Antibody mutations against a Treponema Hpt domain

An arginine on a helix of the target lay between two of the antibody's aspartates, right beside a patch of leucines and a phenylalanine. The target was an Hpt domain-containing protein from Treponema sp., and the binder was an antibody Fv. Every structure and effect on binding described here was computed, and none was measured.

The target sequence: MTIRECYEKSGEDFNEVYERLLSEDRIIRFAIKFFETPEFSELEKALEEKNADAAFRAAHTFKGNALSMGFLVLAQKVSDIVELLRPRPSAEPGLDEALALFKDFKTEYERIKDIFQELQ

The starting antibody: VH: QVQLEQSGAEVKKPGSSVKVSCKASGPISDDYVISWVRQAPGQGLEWMGRIDPLTGKTNYAQKFQGRVTFTADKSTATSYMELRSLKSEDTAVYYCARSPITPSEGGIYVWGLGTTVTVSS VL: DIVMTQSPLSLPVIPGEPASISCRSSQSLLSSNGINYLDWYLQKPGQSPQLLIYLASNRDSGVPDRFSGSGSGTDFTLTISRVEAEDVGVYYCLQNSPSRPSTFGGGTKLEIK

Modelled complex:
Amino acid sequence: MTIRECYEKSGEDFNEVYERLLSEDRIIRFAIKFFETPEFSELEKALEEKNADAAFRAAHTFKGNALSMGFLVLAQKVSDIVELLRPRPSAEPGLDEALALFKDFKTEYERIKDIFQELQ
Amino acid sequence: QVQLEQSGAEVKKPGSSVKVSCKASGPISDDYVISWVRQAPGQGLEWMGRIDPLTGKTNYAQKFQGRVTFTADKSTATSYMELRSLKSEDTAVYYCARSPITPSEGGIYVWGLGTTVTVSS
Amino acid sequence: DIVMTQSPLSLPVIPGEPASISCRSSQSLLSSNGINYLDWYLQKPGQSPQLLIYLASNRDSGVPDRFSGSGSGTDFTLTISRVEAEDVGVYYCLQNSPSRPSTFGGGTKLEIK
């Protein structure tokens, strides 16, 4: 499956990503790295350990990476988690709600990862 | 931390050309964009263009089209801006600035200190 | 090239009070994927510019949360909820689409008054 076919199957806009990243080879390298970076597993672990600060940092980094790759559904789902975990002087972080949202986020992450595992 | 080192100040005559260098040091990637931005004395920032050193693709502001050339040498992590047919209006501080092409950290967050170019007869 | 119009040109503020800076583009900055390619920069006296906000609403690392960006399409706002003395300088918006020439706004000088 080509990089373009992977984006099409995922429902994301390959042409928009190409206009920003300028090279298919670069997109392929970054897509492979995206699913190898530790931020997904770090976010999962931090939520399990109820470590709001670590979860916020991992989620925030993941969101930026997802936007860069044009994975906009992933970016939106993790953005909702980022906002629940963002440090606020007047409020505790929403760890329980973030963990609940994480289930749907994980499902989308694994769907996209499975599609991109077919990249040739 | 990536740092950008620019070449020294230049004094040029009208009608001549200037070539400013911008060398990156620190953690170096093939996947970044170099922007060139100038600021005339007492004026605002003016975007001149960008180059992707990996692909050599450039994008120039319309005002500079035909007068400016960006080049990059990946082996030395150095980018160059050449501005031709200089006029007194080109007297400015010229910044190089770097952003990741995948902006997980955002826009243009690494800036050089600037190179003063003075164009006088 | 896209024209960026910034207002006000000068913004005197009292420390502790809010401030708001507007930036308008001649064309929509909203891409087909829902991303607004609009950045905010601060240039403090005698310094190179520094990034505050990218993609309309994302704070750069280390930027205090009293800074926030909002807006979409053609109208964008930088808000400082409580101005501090260290916030003095000139603020610029930048239309920063990777597929076309970028454009700075004219700048807003924030001064303590």

Numbering runs sequentially along each chain. Antibody residues are marked heavy-chain or light-chain, and all others belong to the target.

That arginine was R26, and its salt-bridge partners were heavy-chain D31 and D52. Next to it, the third heavy-chain loop rested on L21 and F30, while the light chain met E16, R20, L67 and L72. Each mutant was made from the running best and compared with it, beginning with this design.

Mutant 1. Heavy-chain D52P replaced the aspartate that paired with R26 and lay against L22, and heavy-chain S104R replaced a serine touching G64 and N65. Predicted affinity fell sharply, and the starting design stayed. The model found no reliable placement for the antibody. Losing a salt bridge could have been responsible, as could crowding a long arginine into a serine's space.

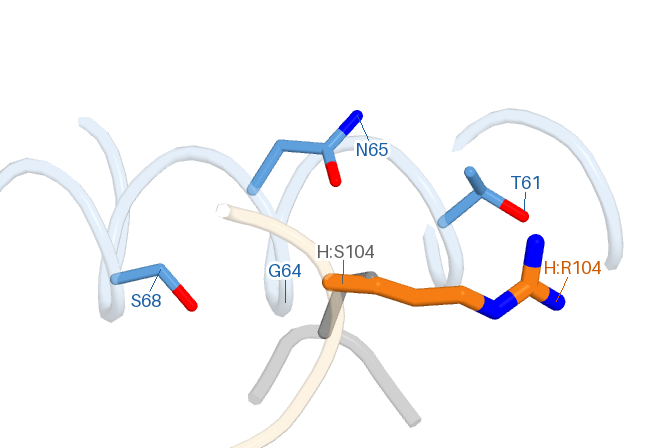
Heavy-chain S104R beside T61, G64, N65 and S68, with the old side chain gray, the new one orange and target residues blue, as in all close-ups. Throughout, dashed lines are the polar contacts of just the one model drawn; some don't hold up in repeat predictions, and the text doesn't count them.

Mutant 2. Heavy-chain T55S shortened a residue that grazed L22, S23 and R26, while heavy-chain T102I changed one resting on L21, F30 and S68. Predicted affinity rose, and both mutations were carried forward. The serine grazed only L22, and the isoleucine kept the threonine's partners. Exchanging a hydroxyl for hydrocarbon plausibly suited the greasy L21 and F30, although neither mutation was tested alone.

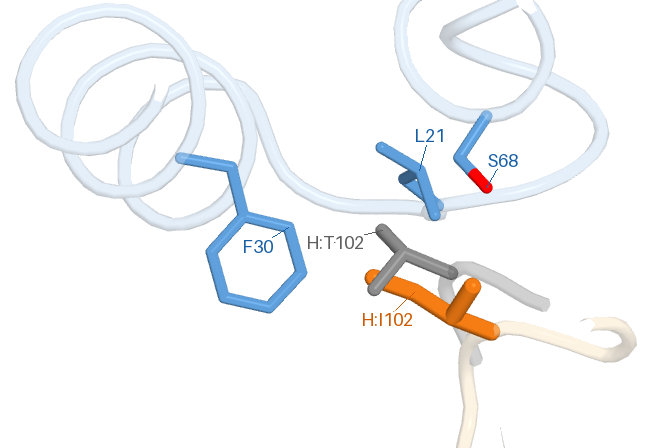
Heavy-chain T102I with target L21, F30 and S68.

Mutant 3. Heavy-chain I102T put threonine back at the position facing L21, F30 and S68, and light-chain N33D charged a residue lightly touching E16, R20, L67 and L72. By the model, this mutant was far less likely to bind, and it was dropped. No dependable complex emerged. Weaker hydrophobic packing and a new acid near E16 may have acted together, since threonine had been tolerated in the starting design.

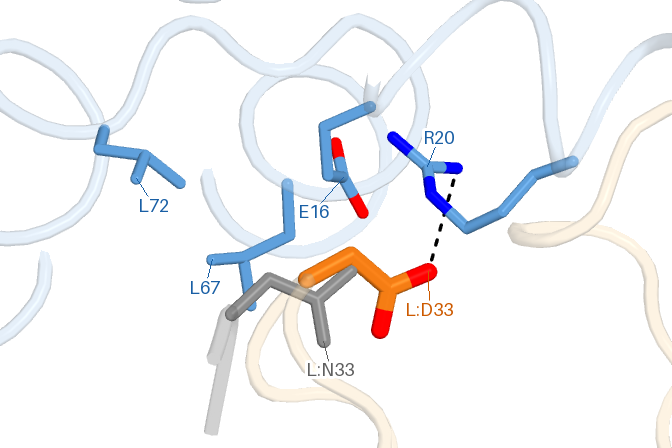
Light-chain N33D with target E16, R20, L67 and L72.

Mutant 4. Heavy-chain D52V took the acid away from R26 and L22, and light-chain P98W replaced a proline lying against R20. A large fall in predicted affinity left the running best unchanged. The binding arrangement was too uncertain to read. Valine cannot balance an arginine's charge, which offered one explanation, and the tryptophan's bulk offered another.

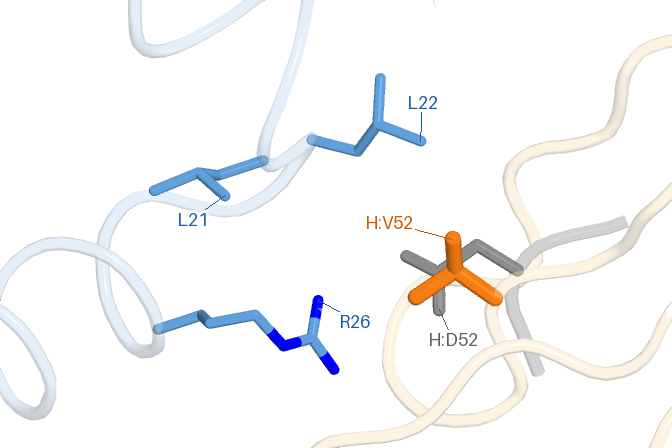
Heavy-chain D52V with target L21, L22 and R26.

Mutant 5. Heavy-chain L54Q changed a leucine leaning on R26, and heavy-chain I102V trimmed the side chain covering L21, F30 and S68. Predicted affinity held about level, and neither mutation was kept. The glutamine still lay against R26 and added a hydrogen bond to it, while the valine retained only F30. A polar gain may have offset a packing loss, or both may have mattered little.

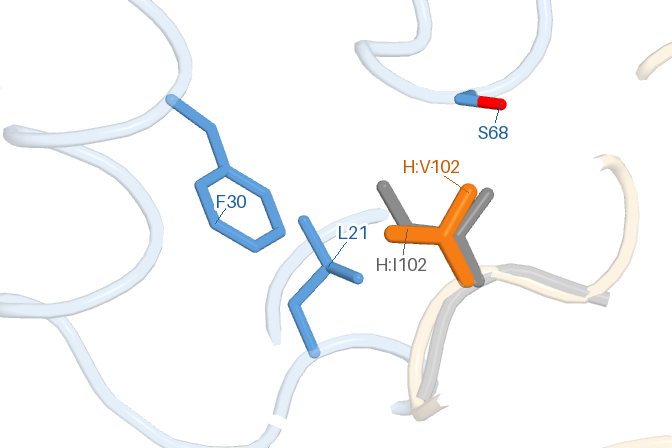
Heavy-chain I102V with target L21, F30 and S68.

Mutant 6. Heavy-chain D52N neutralized the R26 partner beside L22, and light-chain N33D altered the asparagine skimming E16, R20, L67 and L72. The model judged binding much less likely, so the running best stood. It could not settle on a structure for the complex. Asparagine has nearly the shape of aspartate, which suggested that charge mattered at heavy-chain position 52, though the second mutation clouded the comparison.

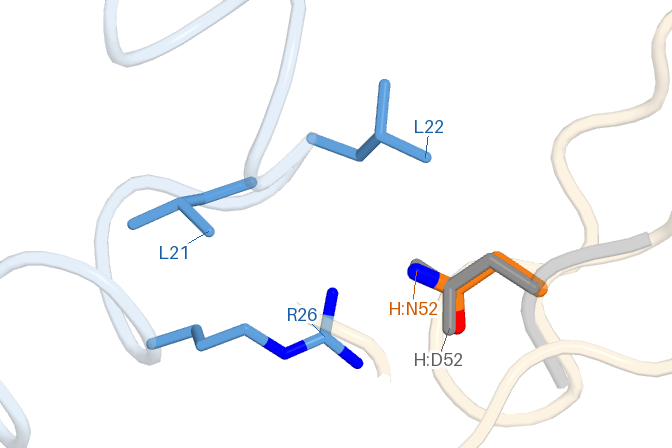
Heavy-chain D52N, laid onto the earlier design's pose, with target L21, L22 and R26.

Mutant 7. Heavy-chain L54Y put a ring where leucine had met R26, and light-chain G34Q added a side chain where there had been no lasting target contact. Predicted affinity rose, making this the running best. The tyrosine lay against both S23 and R26, and the glutamine just reached L67 and Q76. Aromatic rings pack well against arginine, so broader coverage there was a reasonable explanation, but the glutamine may have contributed.

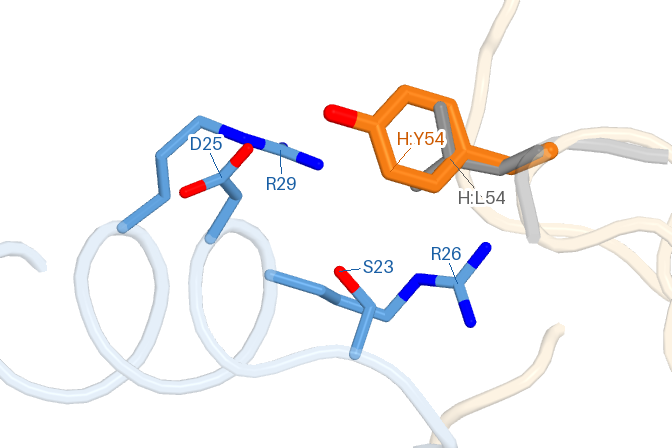
Heavy-chain L54Y with target S23, D25, R26 and R29.

Mutant 8. Light-chain N33D changed a residue now resting on E16, and light-chain D60A changed one with no consistent target contact. The mutant was about as likely to bind as the running best, by the model, and was not adopted. The new aspartate formed a salt bridge with R20 and a backbone hydrogen bond with E16. Light-chain S32 gained a hydrogen bond to E16, heavy-chain S104 gained one to N65, and heavy-chain P103 met R20. However, heavy-chain I101 lost F30 and heavy-chain I102 lost S68, so the gains and losses may have cancelled.

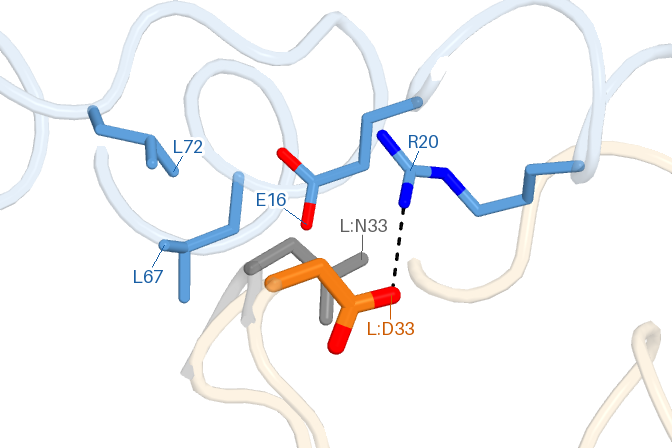
Light-chain N33D among target E16, R20, L67 and L72.

Mutant 9. Heavy-chain D31E lengthened the acid that paired with R26 and R29 and touched F30. Heavy-chain I101F enlarged the residue nestled among L21, R26 and F30. Predicted affinity dropped steeply, and the pair was discarded. No trustworthy pose remained. Both mutations preserved the general chemistry while adding size, so a tight fit around R26 and F30 seemed the likely obstacle.

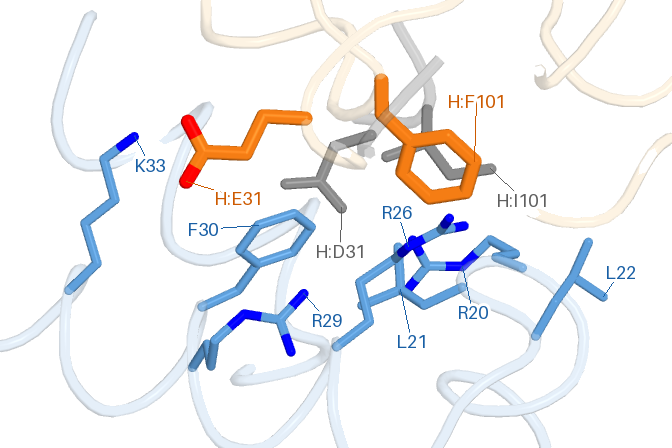
Heavy-chain I101F and D31E with target residues including L21, R26, R29 and F30.

Mutant 10. Heavy-chain D52Y replaced the acid contacting L22 and R26, and heavy-chain Y54R replaced the ring over S23 and R26. Binding became far less likely in the model, and the running best remained. The antibody could not be placed with confidence. Removing a negative charge and adding a positive one beside R26 probably turned attraction into repulsion.

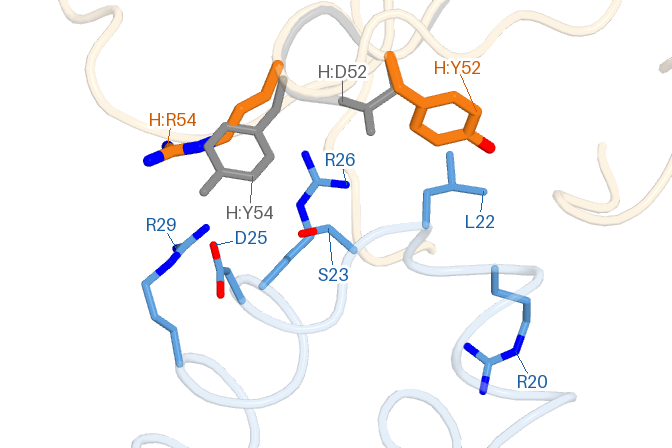
Heavy-chain Y54R and D52Y, laid onto the earlier design's pose, with target residues including L22, S23 and R26.

Mutant 11. Light-chain N33Q extended the amide touching E16, and light-chain P98W replaced the proline against R20. Predicted affinity fell, and both were set aside. The glutamine hydrogen-bonded to E16 and reached L72, but the tryptophan met L22 instead of R20, and heavy-chain I102 lost L21. The large ring may have disturbed the neighboring hydrophobic packing.

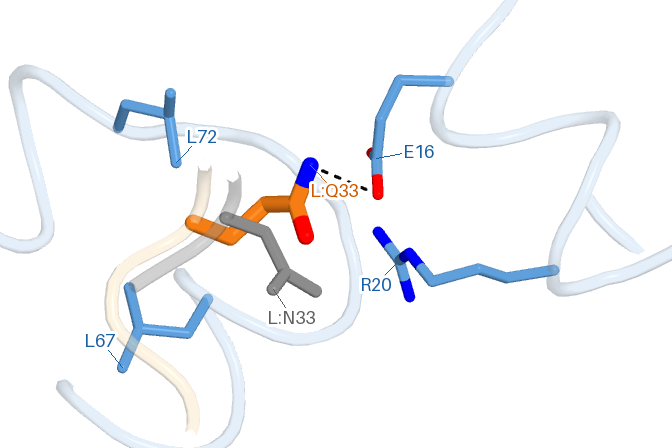
Light-chain N33Q with target E16, R20, L67 and L72.

Mutant 12. Heavy-chain S55G removed a side chain that brushed L22, and light-chain Y37I replaced one that brushed R20. The result was a large fall in predicted affinity, and neither was retained. The new residues made no persistent target contact, while heavy-chain S104 gained a hydrogen bond to N65. These small changes did not explain the loss, though altered loop flexibility or support was possible.

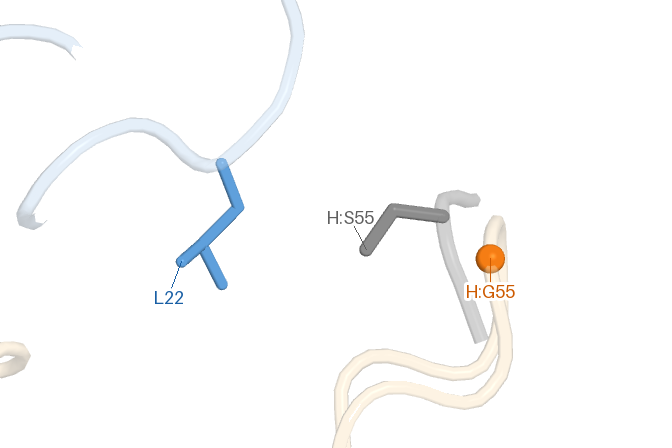
Heavy-chain S55G with target L22.

Mutant 13. Heavy-chain I108T and light-chain S97L changed the third loop of each chain, at positions without sustained target contact. By the model, this mutant was more likely to bind, and it became the running best. Neither new residue engaged the target. Elsewhere, heavy-chain I101 gained L22 and light-chain N33 hydrogen-bonded to E16, while heavy-chain S104 lost its contact with G64 and its hydrogen bond to S68. The benefit was presumably indirect, perhaps through a shift in the loops.

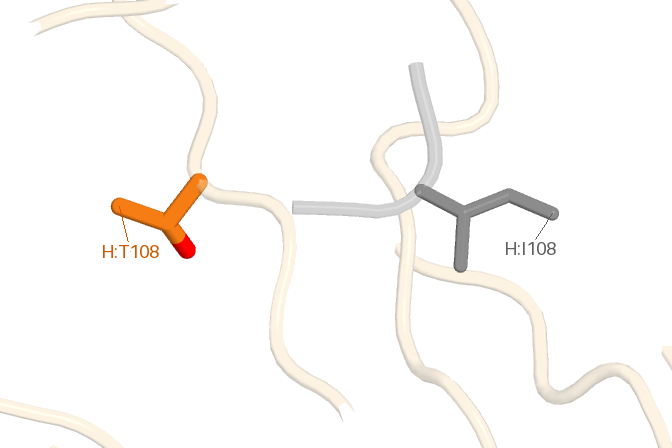
Heavy-chain I108T, with the old binder laid onto the new pose and no target residue near enough to draw.

Mutant 14. Heavy-chain I101L moved the branch of the side chain contacting L21, L22, R26 and F30, and light-chain N33I removed the amide bonded to E16. Predicted affinity declined, so the running best was kept. The leucine held L21 and R26 but lost L22 and F30, while the isoleucine lay against R20 and L72. A poorer shape match, the missing hydrogen bond or both could have accounted for the decline.

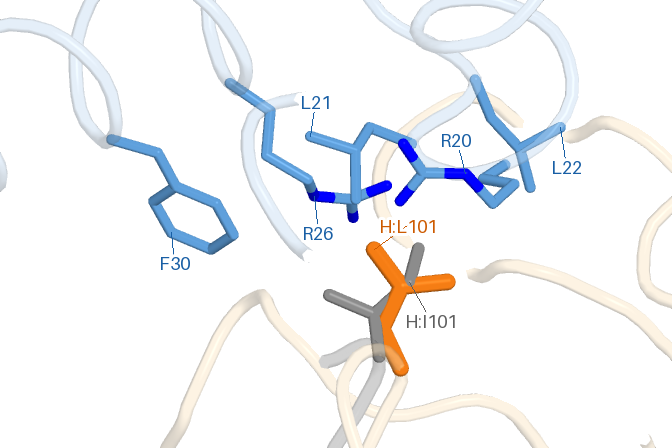
Heavy-chain I101L with target R20, L21, L22, R26 and F30.

Mutant 15. Heavy-chain K57I replaced a lysine that lay along L22 and hydrogen-bonded to its backbone and to Y18. Light-chain N33D replaced the hydrogen-bond partner of E16. The model rated this mutant less likely to bind, and it went no further. The isoleucine still touched L22 but made neither hydrogen bond, and the aspartate paired with R20 while sitting close to the negative E16. The salt bridge apparently could not repay the lost bonds and the repulsion.

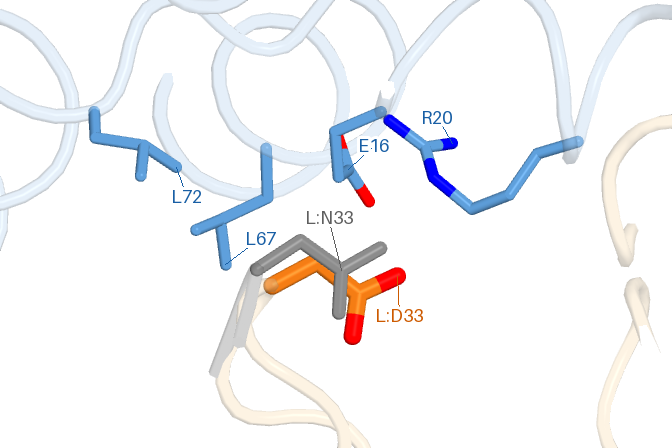
Light-chain N33D beside target E16, R20, L67 and L72.

Mutant 16. Heavy-chain I101Q put a polar group where isoleucine had met L21, L22, R26 and F30, and light-chain N33Y replaced the amide bonded to E16 with a ring. Predicted affinity fell a long way, and both mutations were rejected. There was no credible complex to inspect. Burying an amide in the hydrophobic patch was probably costly, and the tyrosine may have been too large.

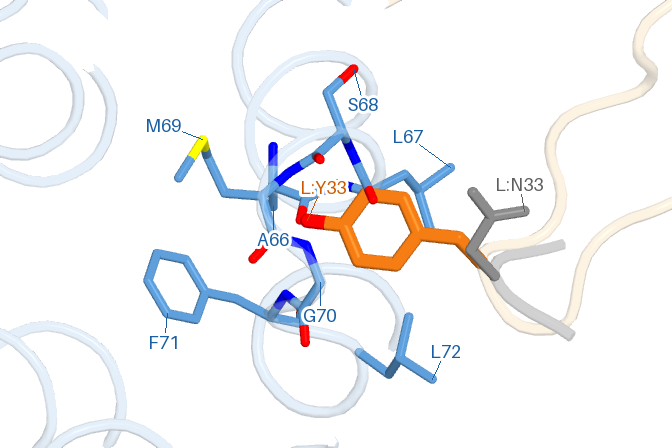
Light-chain N33Y, laid onto the earlier design's pose, with the target stretch from A66 to L72.

Mutant 17. Heavy-chain Y54F removed the hydroxyl from the ring over S23 and R26, and light-chain N33D again changed the asparagine bonded to E16. Predicted affinity went down, leaving the running best in place. The phenylalanine kept both partners and added D25. The aspartate exchanged the E16 bond for a salt bridge with R20, while light-chain S32 bonded to E16 and light-chain Q34 settled against L67. These contacts gave no clear reason for the fall.

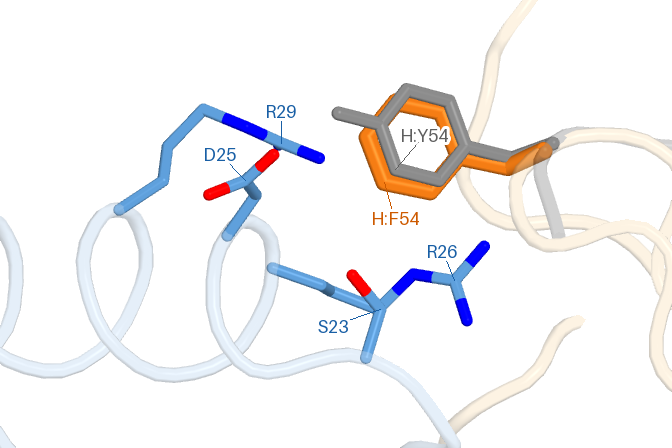
Heavy-chain Y54F with target S23, D25, R26 and R29.

The best design overall was mutant 13, with a confidently modelled interface and a predicted affinity far above that of the start. It carried heavy-chain L54Y, T55S, T102I and I108T, together with light-chain G34Q and S97L.

Its sequence: VH: QVQLEQSGAEVKKPGSSVKVSCKASGPISDDYVISWVRQAPGQGLEWMGRIDPYSGKTNYAQKFQGRVTFTADKSTATSYMELRSLKSEDTAVYYCARSPIIPSEGGTYVWGLGTTVTVSS VL: DIVMTQSPLSLPVIPGEPASISCRSSQSLLSSNQINYLDWYLQKPGQSPQLLIYLASNRDSGVPDRFSGSGSGTDFTLTISRVEAEDVGVYYCLQNLPSRPSTFGGGTKLEIK

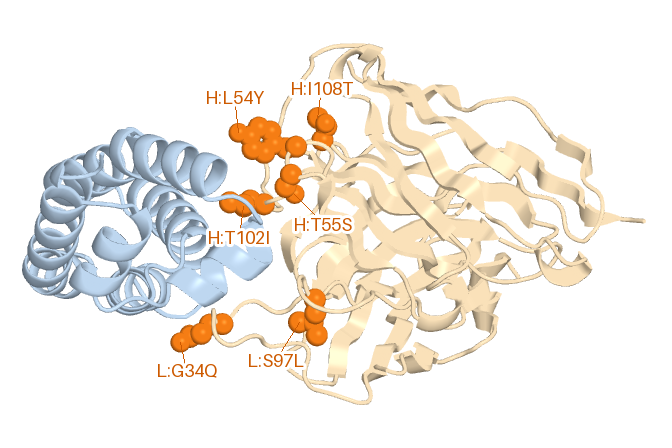
The whole final complex, with the target pale blue, the binder pale orange and side chains that differ from the start as orange spheres.

What, then, did this target want from a binder? Mutations always came in pairs, so preferences at single positions remained inferences. The predictions favored surrounding R26 with short acids at heavy-chain positions 31 and 52, the former also reaching R29, and a tyrosine at heavy-chain position 54. Over L21 and F30 they favored isoleucines at heavy-chain positions 101 and 102, although valine was tolerated at the latter in one pairing. At the rim, they favored hydrogen-bond donors: heavy-chain K57 for Y18 and the L22 backbone, and light-chain N33 for E16. Light-chain I35 against L67 and light-chain P98 against R20 completed the interface.

The predictions argued most consistently against replacing heavy-chain D52, since every mutant that did so lost a reliable pose. They also disfavored mutants with a reshaped, larger or polar side chain at heavy-chain position 101, or a tryptophan at light-chain position 98. An acid at light-chain position 33 could reach R20 but never accompanied an improvement. Finally, loop residues with little or no target contact moved predicted affinity in both directions, so the model favored keeping heavy-chain S55 and T108 and light-chain Y37 and L97 along with the residues that held the target directly.